A helical minibinder against the regulatory protein RecX

The binder covers a largely helical surface of RecX from Flavobacteriales, where lysine side chains lie among aromatic and aliphatic ones. The starting design is a 63-residue minibinder that presents two helices to this surface. All structures and effects on binding described here are calculated, and none is measured.

The target sequence, which may be one domain of the protein, is: MSGIQPLDMKVVSKLMRYCAYRERSKKEVIQKLQSLGVSFSDPYLDYLTNNNYLNFSRYAHAFALGKFRINKWGKQKIKQALHLNGVDHDLINTAVSSINDEDYTITLNSLAKNKLKDIKGKNEFEIRSKASRYLISKGYEPELIKQALDGLLKD

The starting binder sequence is: MSAREIIHKIAKKAYDEIEEAVSELARLAESLSGEEKKAAEKIIDALEEAQYDLYPYIVKLES

Co-folded model of the target and the binder:
Amino acid sequence: MSGIQPLDMKVVSKLMRYCAYRERSKKEVIQKLQSLGVSFSDPYLDYLTNNNYLNFSRYAHAFALGKFRINKWGKQKIKQALHLNGVDHDLINTAVSSINDEDYTITLNSLAKNKLKDIKGKNEFEIRSKASRYLISKGYEPELIKQALDGLLKD
Amino acid sequence: MSAREIIHKIAKKAYDEIEEAVSELARLAESLSGEEKKAAEKIIDALEEAQYDLYPYIVKLES
Repeated sequence: MSGIQPLDMKVVSKLMRYCAYRERSKKEVIQKLQSLGVSFSDPYLDYLTNNNYLNFSRYAHAFALGKFRINKWGKQKIKQALHLNGVDHDLINTAVSSINDEDYTITLNSLAKNKLKDIKGKNEFEIRSKASRYLISKGYEPELIKQALDGLLKD
Repeated sequence: MSAREIIHKIAKKAYDEIEEAVSELARLAESLSGEEKKAAEKIIDALEEAQYDLYPYIVKLES
């Protein structure tokens, strides 16, 4: 019976709707509670988790898949953003590991190919440098970037 | 609140707002074509580059 807490059910109802719209991080729910004038978040977090409105593994997977598919983010950027959203390291690694390796390579090559169409440079070194900076900023690993650019510029 | 804490709060807020804007703009861009799509994609690139530049400072200033 220690799990029964006197919760403000008007606040709970608002949080339930907030979480039902899309997956929420721990940080997002805490910030929502603060906007409602609530400083003691733990009882509300426990309630939402116990009723399956919150699941941080589910959040991390949805975030990683969405950012990869829509924004074409590499794993490094996804990890950085999940870290800033307060997701535990183990959940981050599990979520980004779910990205299919073949899809990841295809997306990286497509981004690199499309970016090369827009880059102006005096020589191949300058073109590679500009493309690499772009792909690094999207979160792709330097060795994979090198492999992608080697394939595109040699062909 | 210290200057360090204020700078961190502002930088983190900026990073989060850029992330939201980029996500919404990317979804819109899927339905665009021609010059509008190209412009949306260039804006996304600029914003995501800013996020890359912000990240190390946000982590450094974390308390």

On the binder's first helix, K12 and Y15 lie against target L84, with K12 also near the like charge of target K27. Binder E19 rests on target F63 and W73 and pairs with target K67, to which binder S23 forms a hydrogen bond. On the second helix, D45 and E48 form salt bridges with target K115 and K138, respectively, and Q51 hydrogen-bonds to target K77. Binder Y52 covers target I136 and S137, while Y55 covers target Q80 and L84. Each variant carries one change in the binder and is compared with the parent sequence, meaning the best design up to that point.

The I6R change is predicted to leave binding about the same. Binder I6, on the first helix, has no lasting contact with the target. The variant's placement on RecX is uncertain, so no interaction can be assigned to the arginine, and the parent sequence is kept.

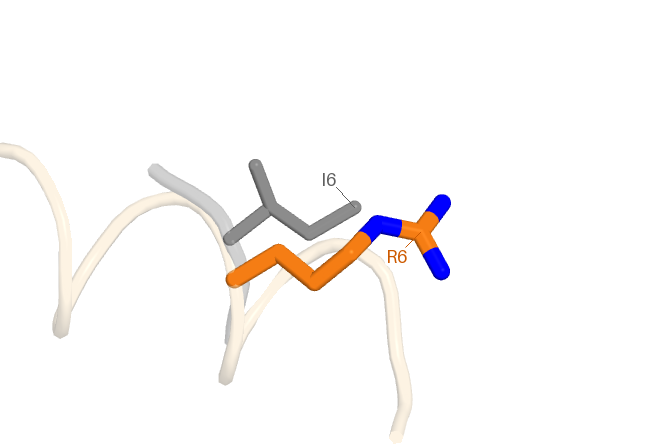
The I6R change, with the old side chain in gray and the new one in orange; target residues, blue in these close-ups, are too distant to appear here. In every panel, a dashed line is a polar contact in that particular model; some don't hold up in repeat predictions, and the text doesn't count them.

D16F is expected to have little effect on affinity. The aspartate on the first helix has no stable partner, whereas the phenylalanine lies against target K27, L84 and N85. Binder Y15 also reaches target A81, and binder E62 gains a hydrogen bond to target H83. These added contacts bring no clear predicted benefit, and D16 stays.

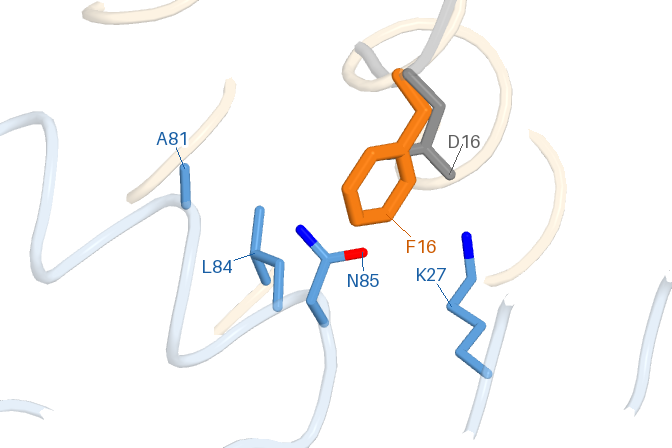
The D16F change with target K27, A81, L84 and N85.

With E49Q, the predicted stability of the complex is essentially unaltered. Glutamate and glutamine at this second-helix position both only graze target R133 and S137. The negative charge therefore seems to contribute little, and the change is not adopted.

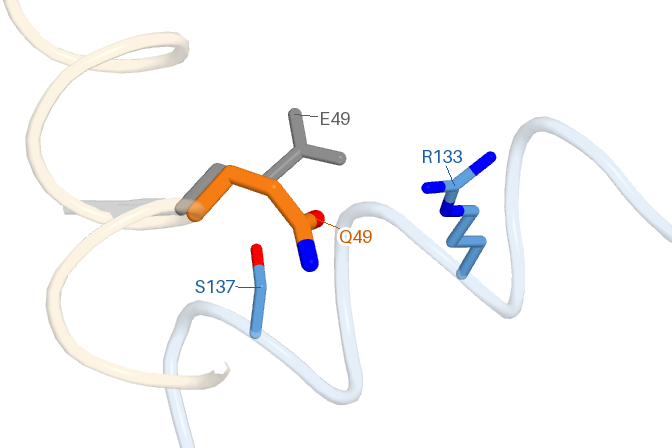
The E49Q change with target R133 and S137.

E48K is predicted to impair binding. In the parent sequence, E48 hydrogen-bonds to target W73, rests against W73 and K77, makes a backbone hydrogen bond with K77 and pairs with K138. The lysine variant cannot be placed reliably, but a positive charge would forfeit the salt bridge and probably repel both target lysines.

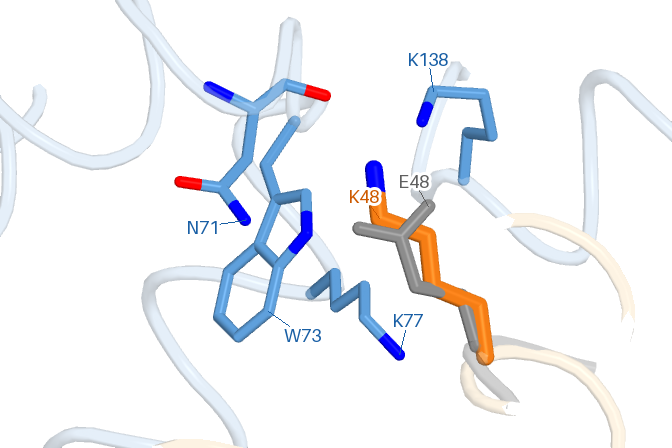
The E48K change, superimposed on the parent's pose, with target N71, W73, K77 and K138.

Proline at the same position, E48P, is predicted to destabilize the complex. It has no carboxylate to offer target W73 or K138, and it lacks the backbone amide hydrogen that sustains a helix. Either could matter, although the variant's binding geometry is too uncertain to tell.

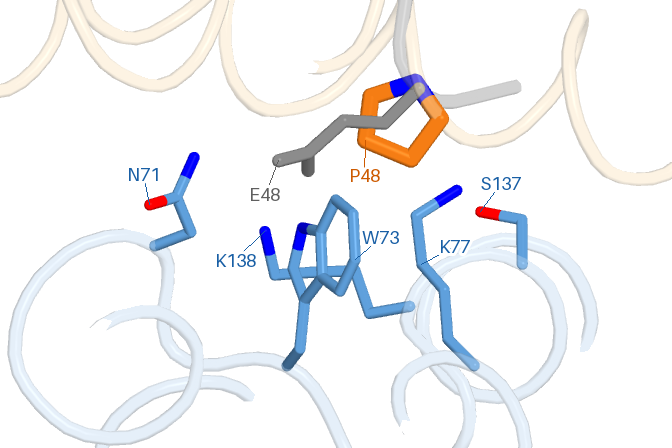
The E48P change, superimposed on the parent's pose, with target N71, W73, K77, S137 and K138.

The E48Y variant is expected to reduce affinity, and its position on the target is likewise unresolved. Tyrosine can form hydrogen bonds and stack against tryptophan, but it is bulky and uncharged. Taken together, the lysine, proline and tyrosine results suggest that the site between target K77 and K138 prefers an acid, and E48 is retained.

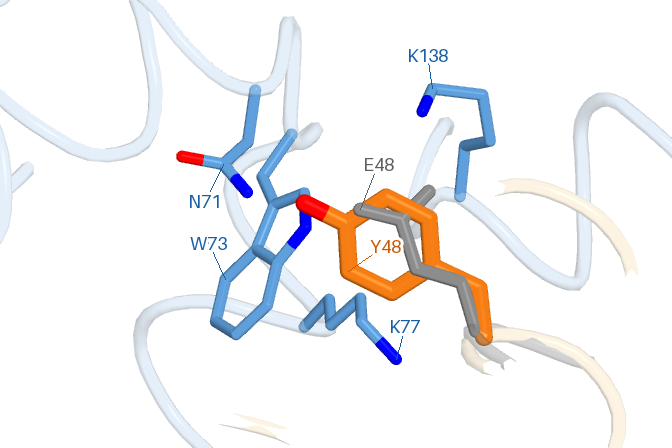
The E48Y change, superimposed on the parent's pose, with target N71, W73, K77 and K138.

E49N is predicted to diminish binding. The original glutamate only skims target R133 and S137, and the variant has no dependable placement, so contacts do not explain the result. Since glutamine is tolerated, loss of charge alone is an unlikely cause, and asparagine's weaker preference for helices may be responsible. The parent keeps E49.

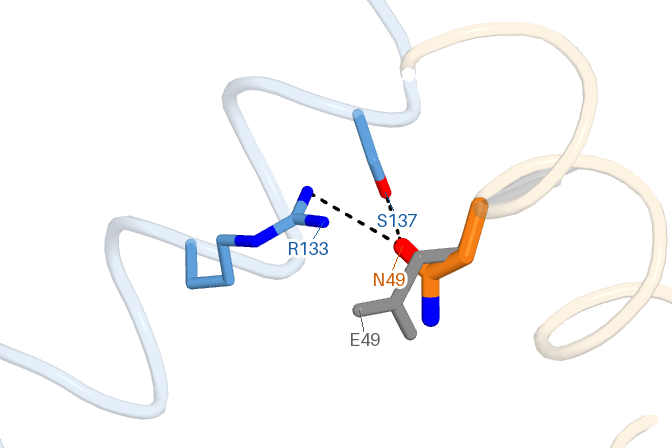
The E49N change with target R133 and S137.

Changing the binder's first helix by R27F is expected to reduce affinity. The arginine is only just in contact with target I70. A phenylalanine might seem suited to that nonpolar neighbor, but the modelled arrangement is too uncertain to show such a contact or to explain the loss. The change is discarded.

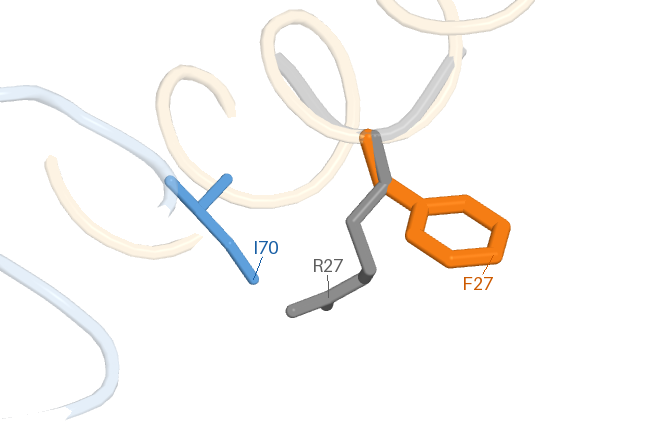
The R27F change, superimposed on the parent's pose, with target I70.

Y15W is predicted to boost binding greatly. The tyrosine on the first helix lies against target L84, whereas the tryptophan spans both A81 and L84. Its larger ring plausibly buries more of this nonpolar patch. Elsewhere, binder S23 gains a hydrogen bond to target N71, binder Y52 meets target R133, and binder E62 hydrogen-bonds to target H83, while binder E48 no longer rests against target W73. The gain may thus include a small resettling of the whole interface. This variant becomes the parent sequence.

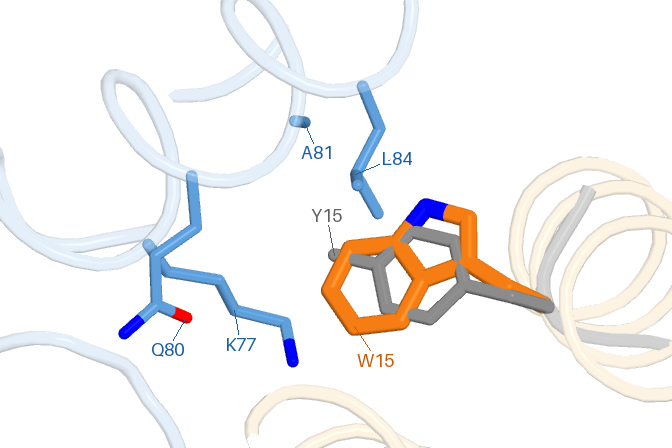
The Y15W change with target K77, Q80, A81 and L84.

For D53E, affinity is expected to remain much as it is. Both acids form a salt bridge from the second helix to target R133, whose long, flexible side chain can presumably accommodate either length. Binder Y55 also comes to rest on target H83, without evident benefit, and D53 is kept.

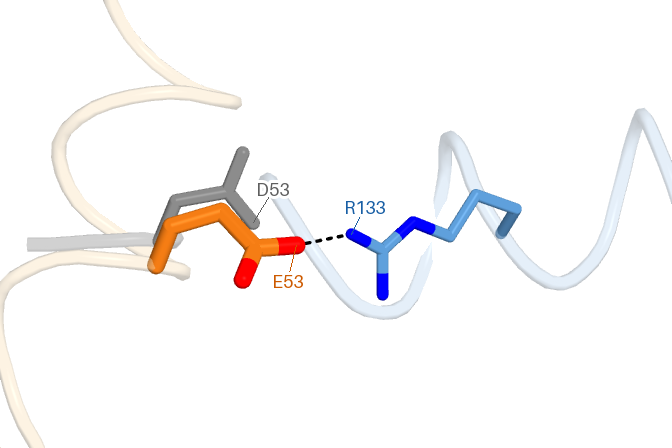
The D53E change with target R133.

The E30M change is predicted neither to stabilize nor to destabilize the complex appreciably. Methionine, like the glutamate it replaces on the first helix, only brushes target I70. The position appears too peripheral for a nonpolar side chain to bury much surface, and the parent is unchanged.

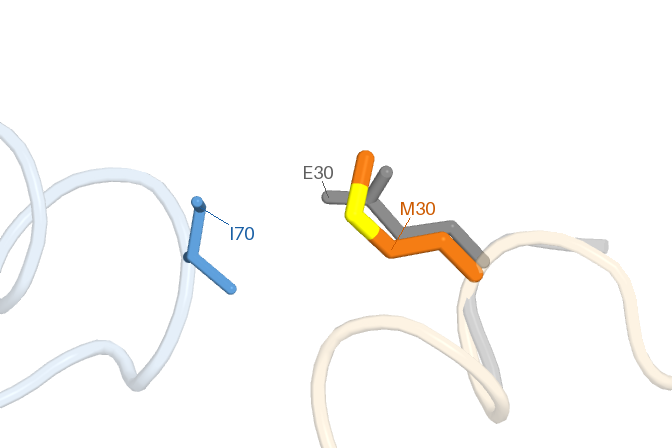
The E30M change with target I70.

E48D is expected to enhance affinity. In the current parent, the glutamate hydrogen-bonds to target W73, lies along K77 and pairs with K138. Aspartate keeps the W73 bond, makes a backbone hydrogen bond with K77, and forms salt bridges with both K77 and K138. The shorter side chain seems to hold its charge where both lysines can share it, which is consistent with the predicted losses when this position has no acid. D48 is carried forward alongside W15.

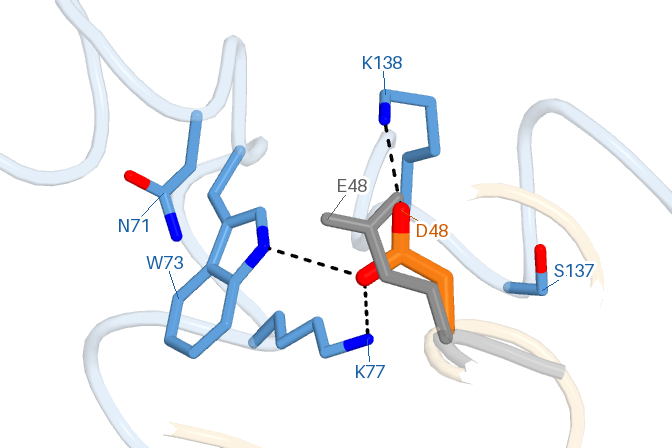
The E48D change with target N71, W73, K77, S137 and K138.

L32N, in a binder loop, is predicted to make little difference to binding. Neither leucine nor asparagine engages the target in a sustained way. The hydrogen bond between binder D48 and target W73 disappears without a clear penalty, and the leucine remains.

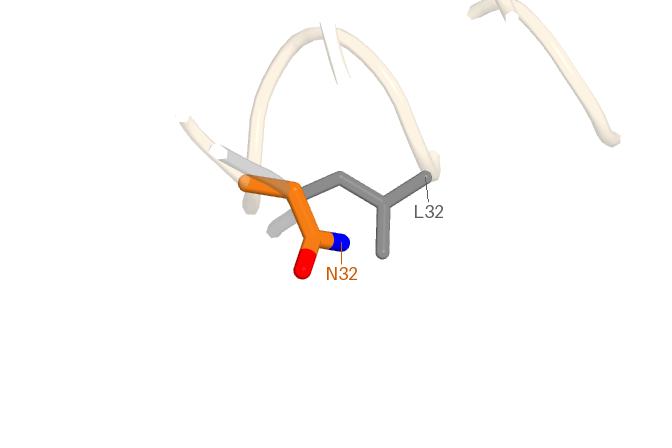
The L32N change, with no target residue near enough to be drawn.

The V22I change is predicted to stabilize the complex. Valine on the first helix scarcely reaches target N71, whereas isoleucine, larger by one carbon, sits against it. The extra carbon probably fills a small gap, showing how a polar target residue can also serve as a packing surface. Binder D48 additionally fits more closely against target K138. I22 joins W15 and D48 in the parent sequence.

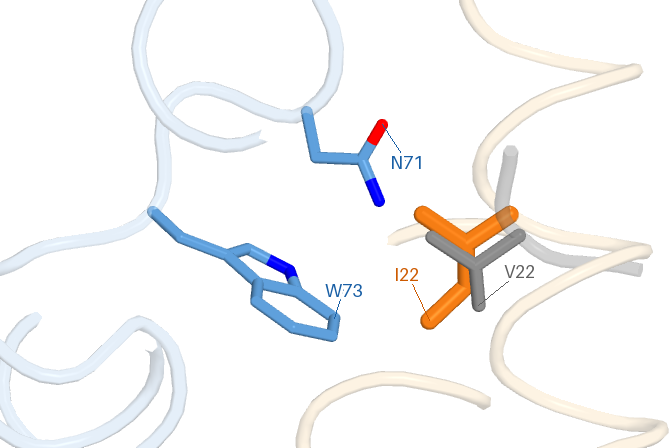
The V22I change with target N71 and W73.

I44V is expected to reduce affinity sharply. Both residues make only marginal contact with target K138, so the direct contacts do not account for so large an effect. One possibility is that the isoleucine supports the binder's own packing, holding the second helix in place near D45 and D48. I44 is retained.

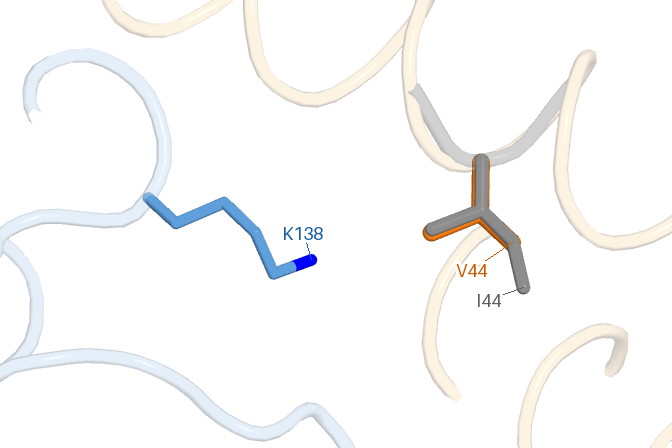
The I44V change with target K138.

Introduced into the present parent, D16F is predicted to impair binding. The aspartate lightly touches target N85, while the phenylalanine lies against L84 and N85. Binder W15 gains contact with target W73, but binder E19 loses its contact with target F63, and binder I58 loses its contact with target L84. Because the same change is neutral in the starting design, the ring may be harder to accommodate beside W15 than beside Y15, although the two backgrounds also differ at positions 22 and 48. D16 again stays.

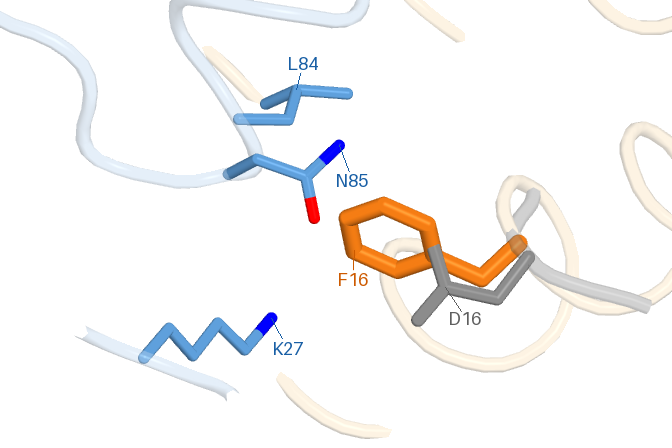
The D16F change with target K27, L84 and N85.

E49Y leaves predicted binding at about the parent's level. The glutamate now only skirts target S137, whereas the tyrosine lies across R133, Y134 and S137. This wider contact brings no clear gain, and the change is not kept. With glutamine and tyrosine both tolerated, the earlier asparagine result seems particular to that residue.

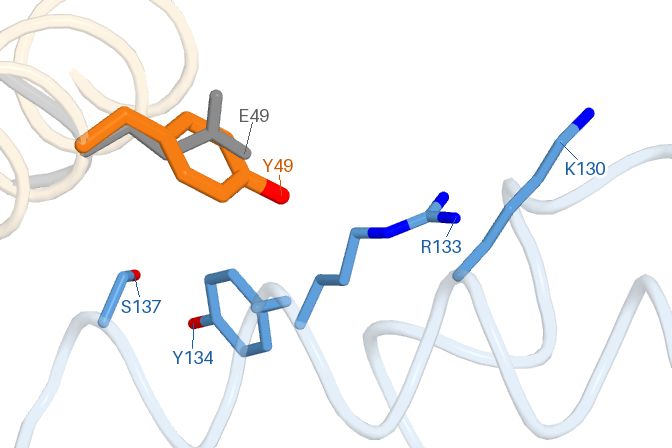
The E49Y change with target K130, R133, Y134 and S137.

With E41D, binding is predicted to diminish. Neither acid has a persistent target partner at this second-helix position, so the interface offers no explanation. Aspartate generally supports a helix less well than glutamate, which may count where no new interaction compensates. E41 remains.

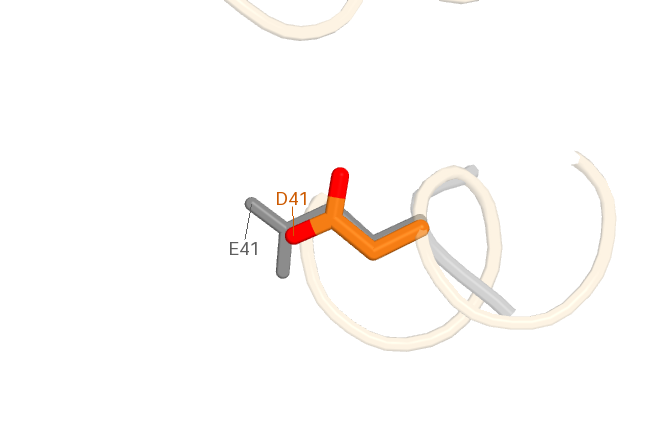
The E41D change, with no target residue within drawing range.

L32N, applied to the parent that includes I22, is predicted to destabilize the complex. The loop position again stays clear of the target, but binder D48 loses its close fit against target K138, though not its salt bridge. Both L32N variants disturb a D48 contact, which hints at an indirect effect on the binder's shape, although only this one carries a predicted cost. The leucine is kept.

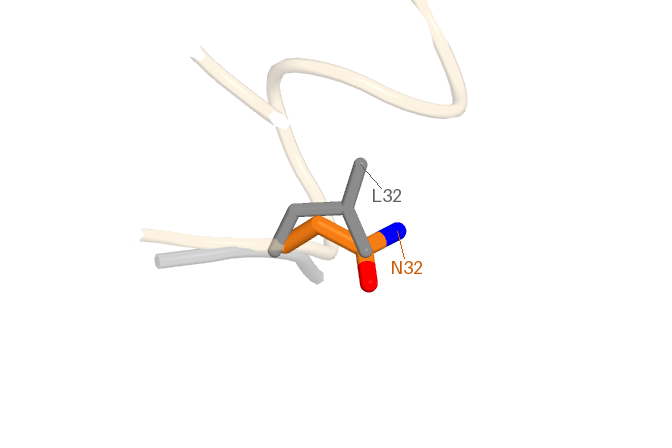
The L32N change, with no target residue close enough to show.

The best design overall combines Y15W, V22I and E48D. It is expected to have much higher affinity than the starting design, and its interface is modelled with confidence.

Its sequence is: MSAREIIHKIAKKAWDEIEEAISELARLAESLSGEEKKAAEKIIDALDEAQYDLYPYIVKLES

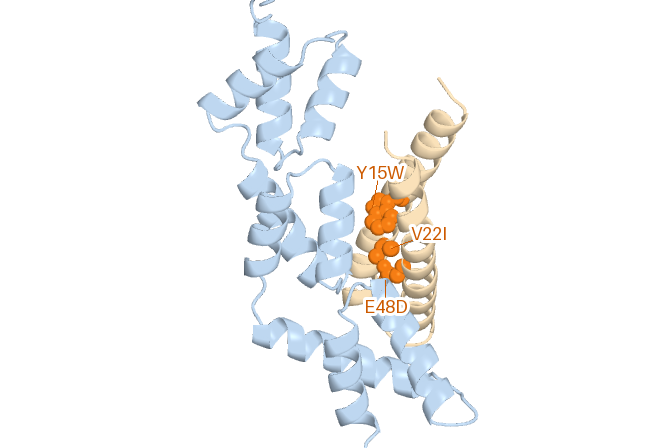
The whole final complex, with the target in pale blue, the binder in pale orange and the side chains that differ from the start as orange spheres.

For this surface of RecX, the predictions favor nonpolar packing combined with acids placed against the target's lysines. Binder position 15 is best served by a large aromatic ring, tryptophan, over target A81 and L84, and position 22 by an isoleucine that reaches target N71. Position 48 calls for an acid, preferably aspartate, between target K77 and K138 and within hydrogen-bonding distance of W73.

The rest of the modelled interface rests on positions that are not varied here. Binder E19 and D45 pair with target K67 and K115. Binder S23 hydrogen-bonds to target K67 and N71, Q51 to target K77, and E62 to target H83. Binder A26 meets target I70, Y52 covers target I136 and S137, and Y55 and I58 help enclose target L84.

The predictions argue against lysine, proline or tyrosine at binder position 48, asparagine at 49, phenylalanine at 27 and, in the improved design, phenylalanine at 16. They also favor keeping I44, E41 and L32, even though these binder residues have little or no contact with RecX. Added contact at the margins of the site is not in itself expected to enhance affinity.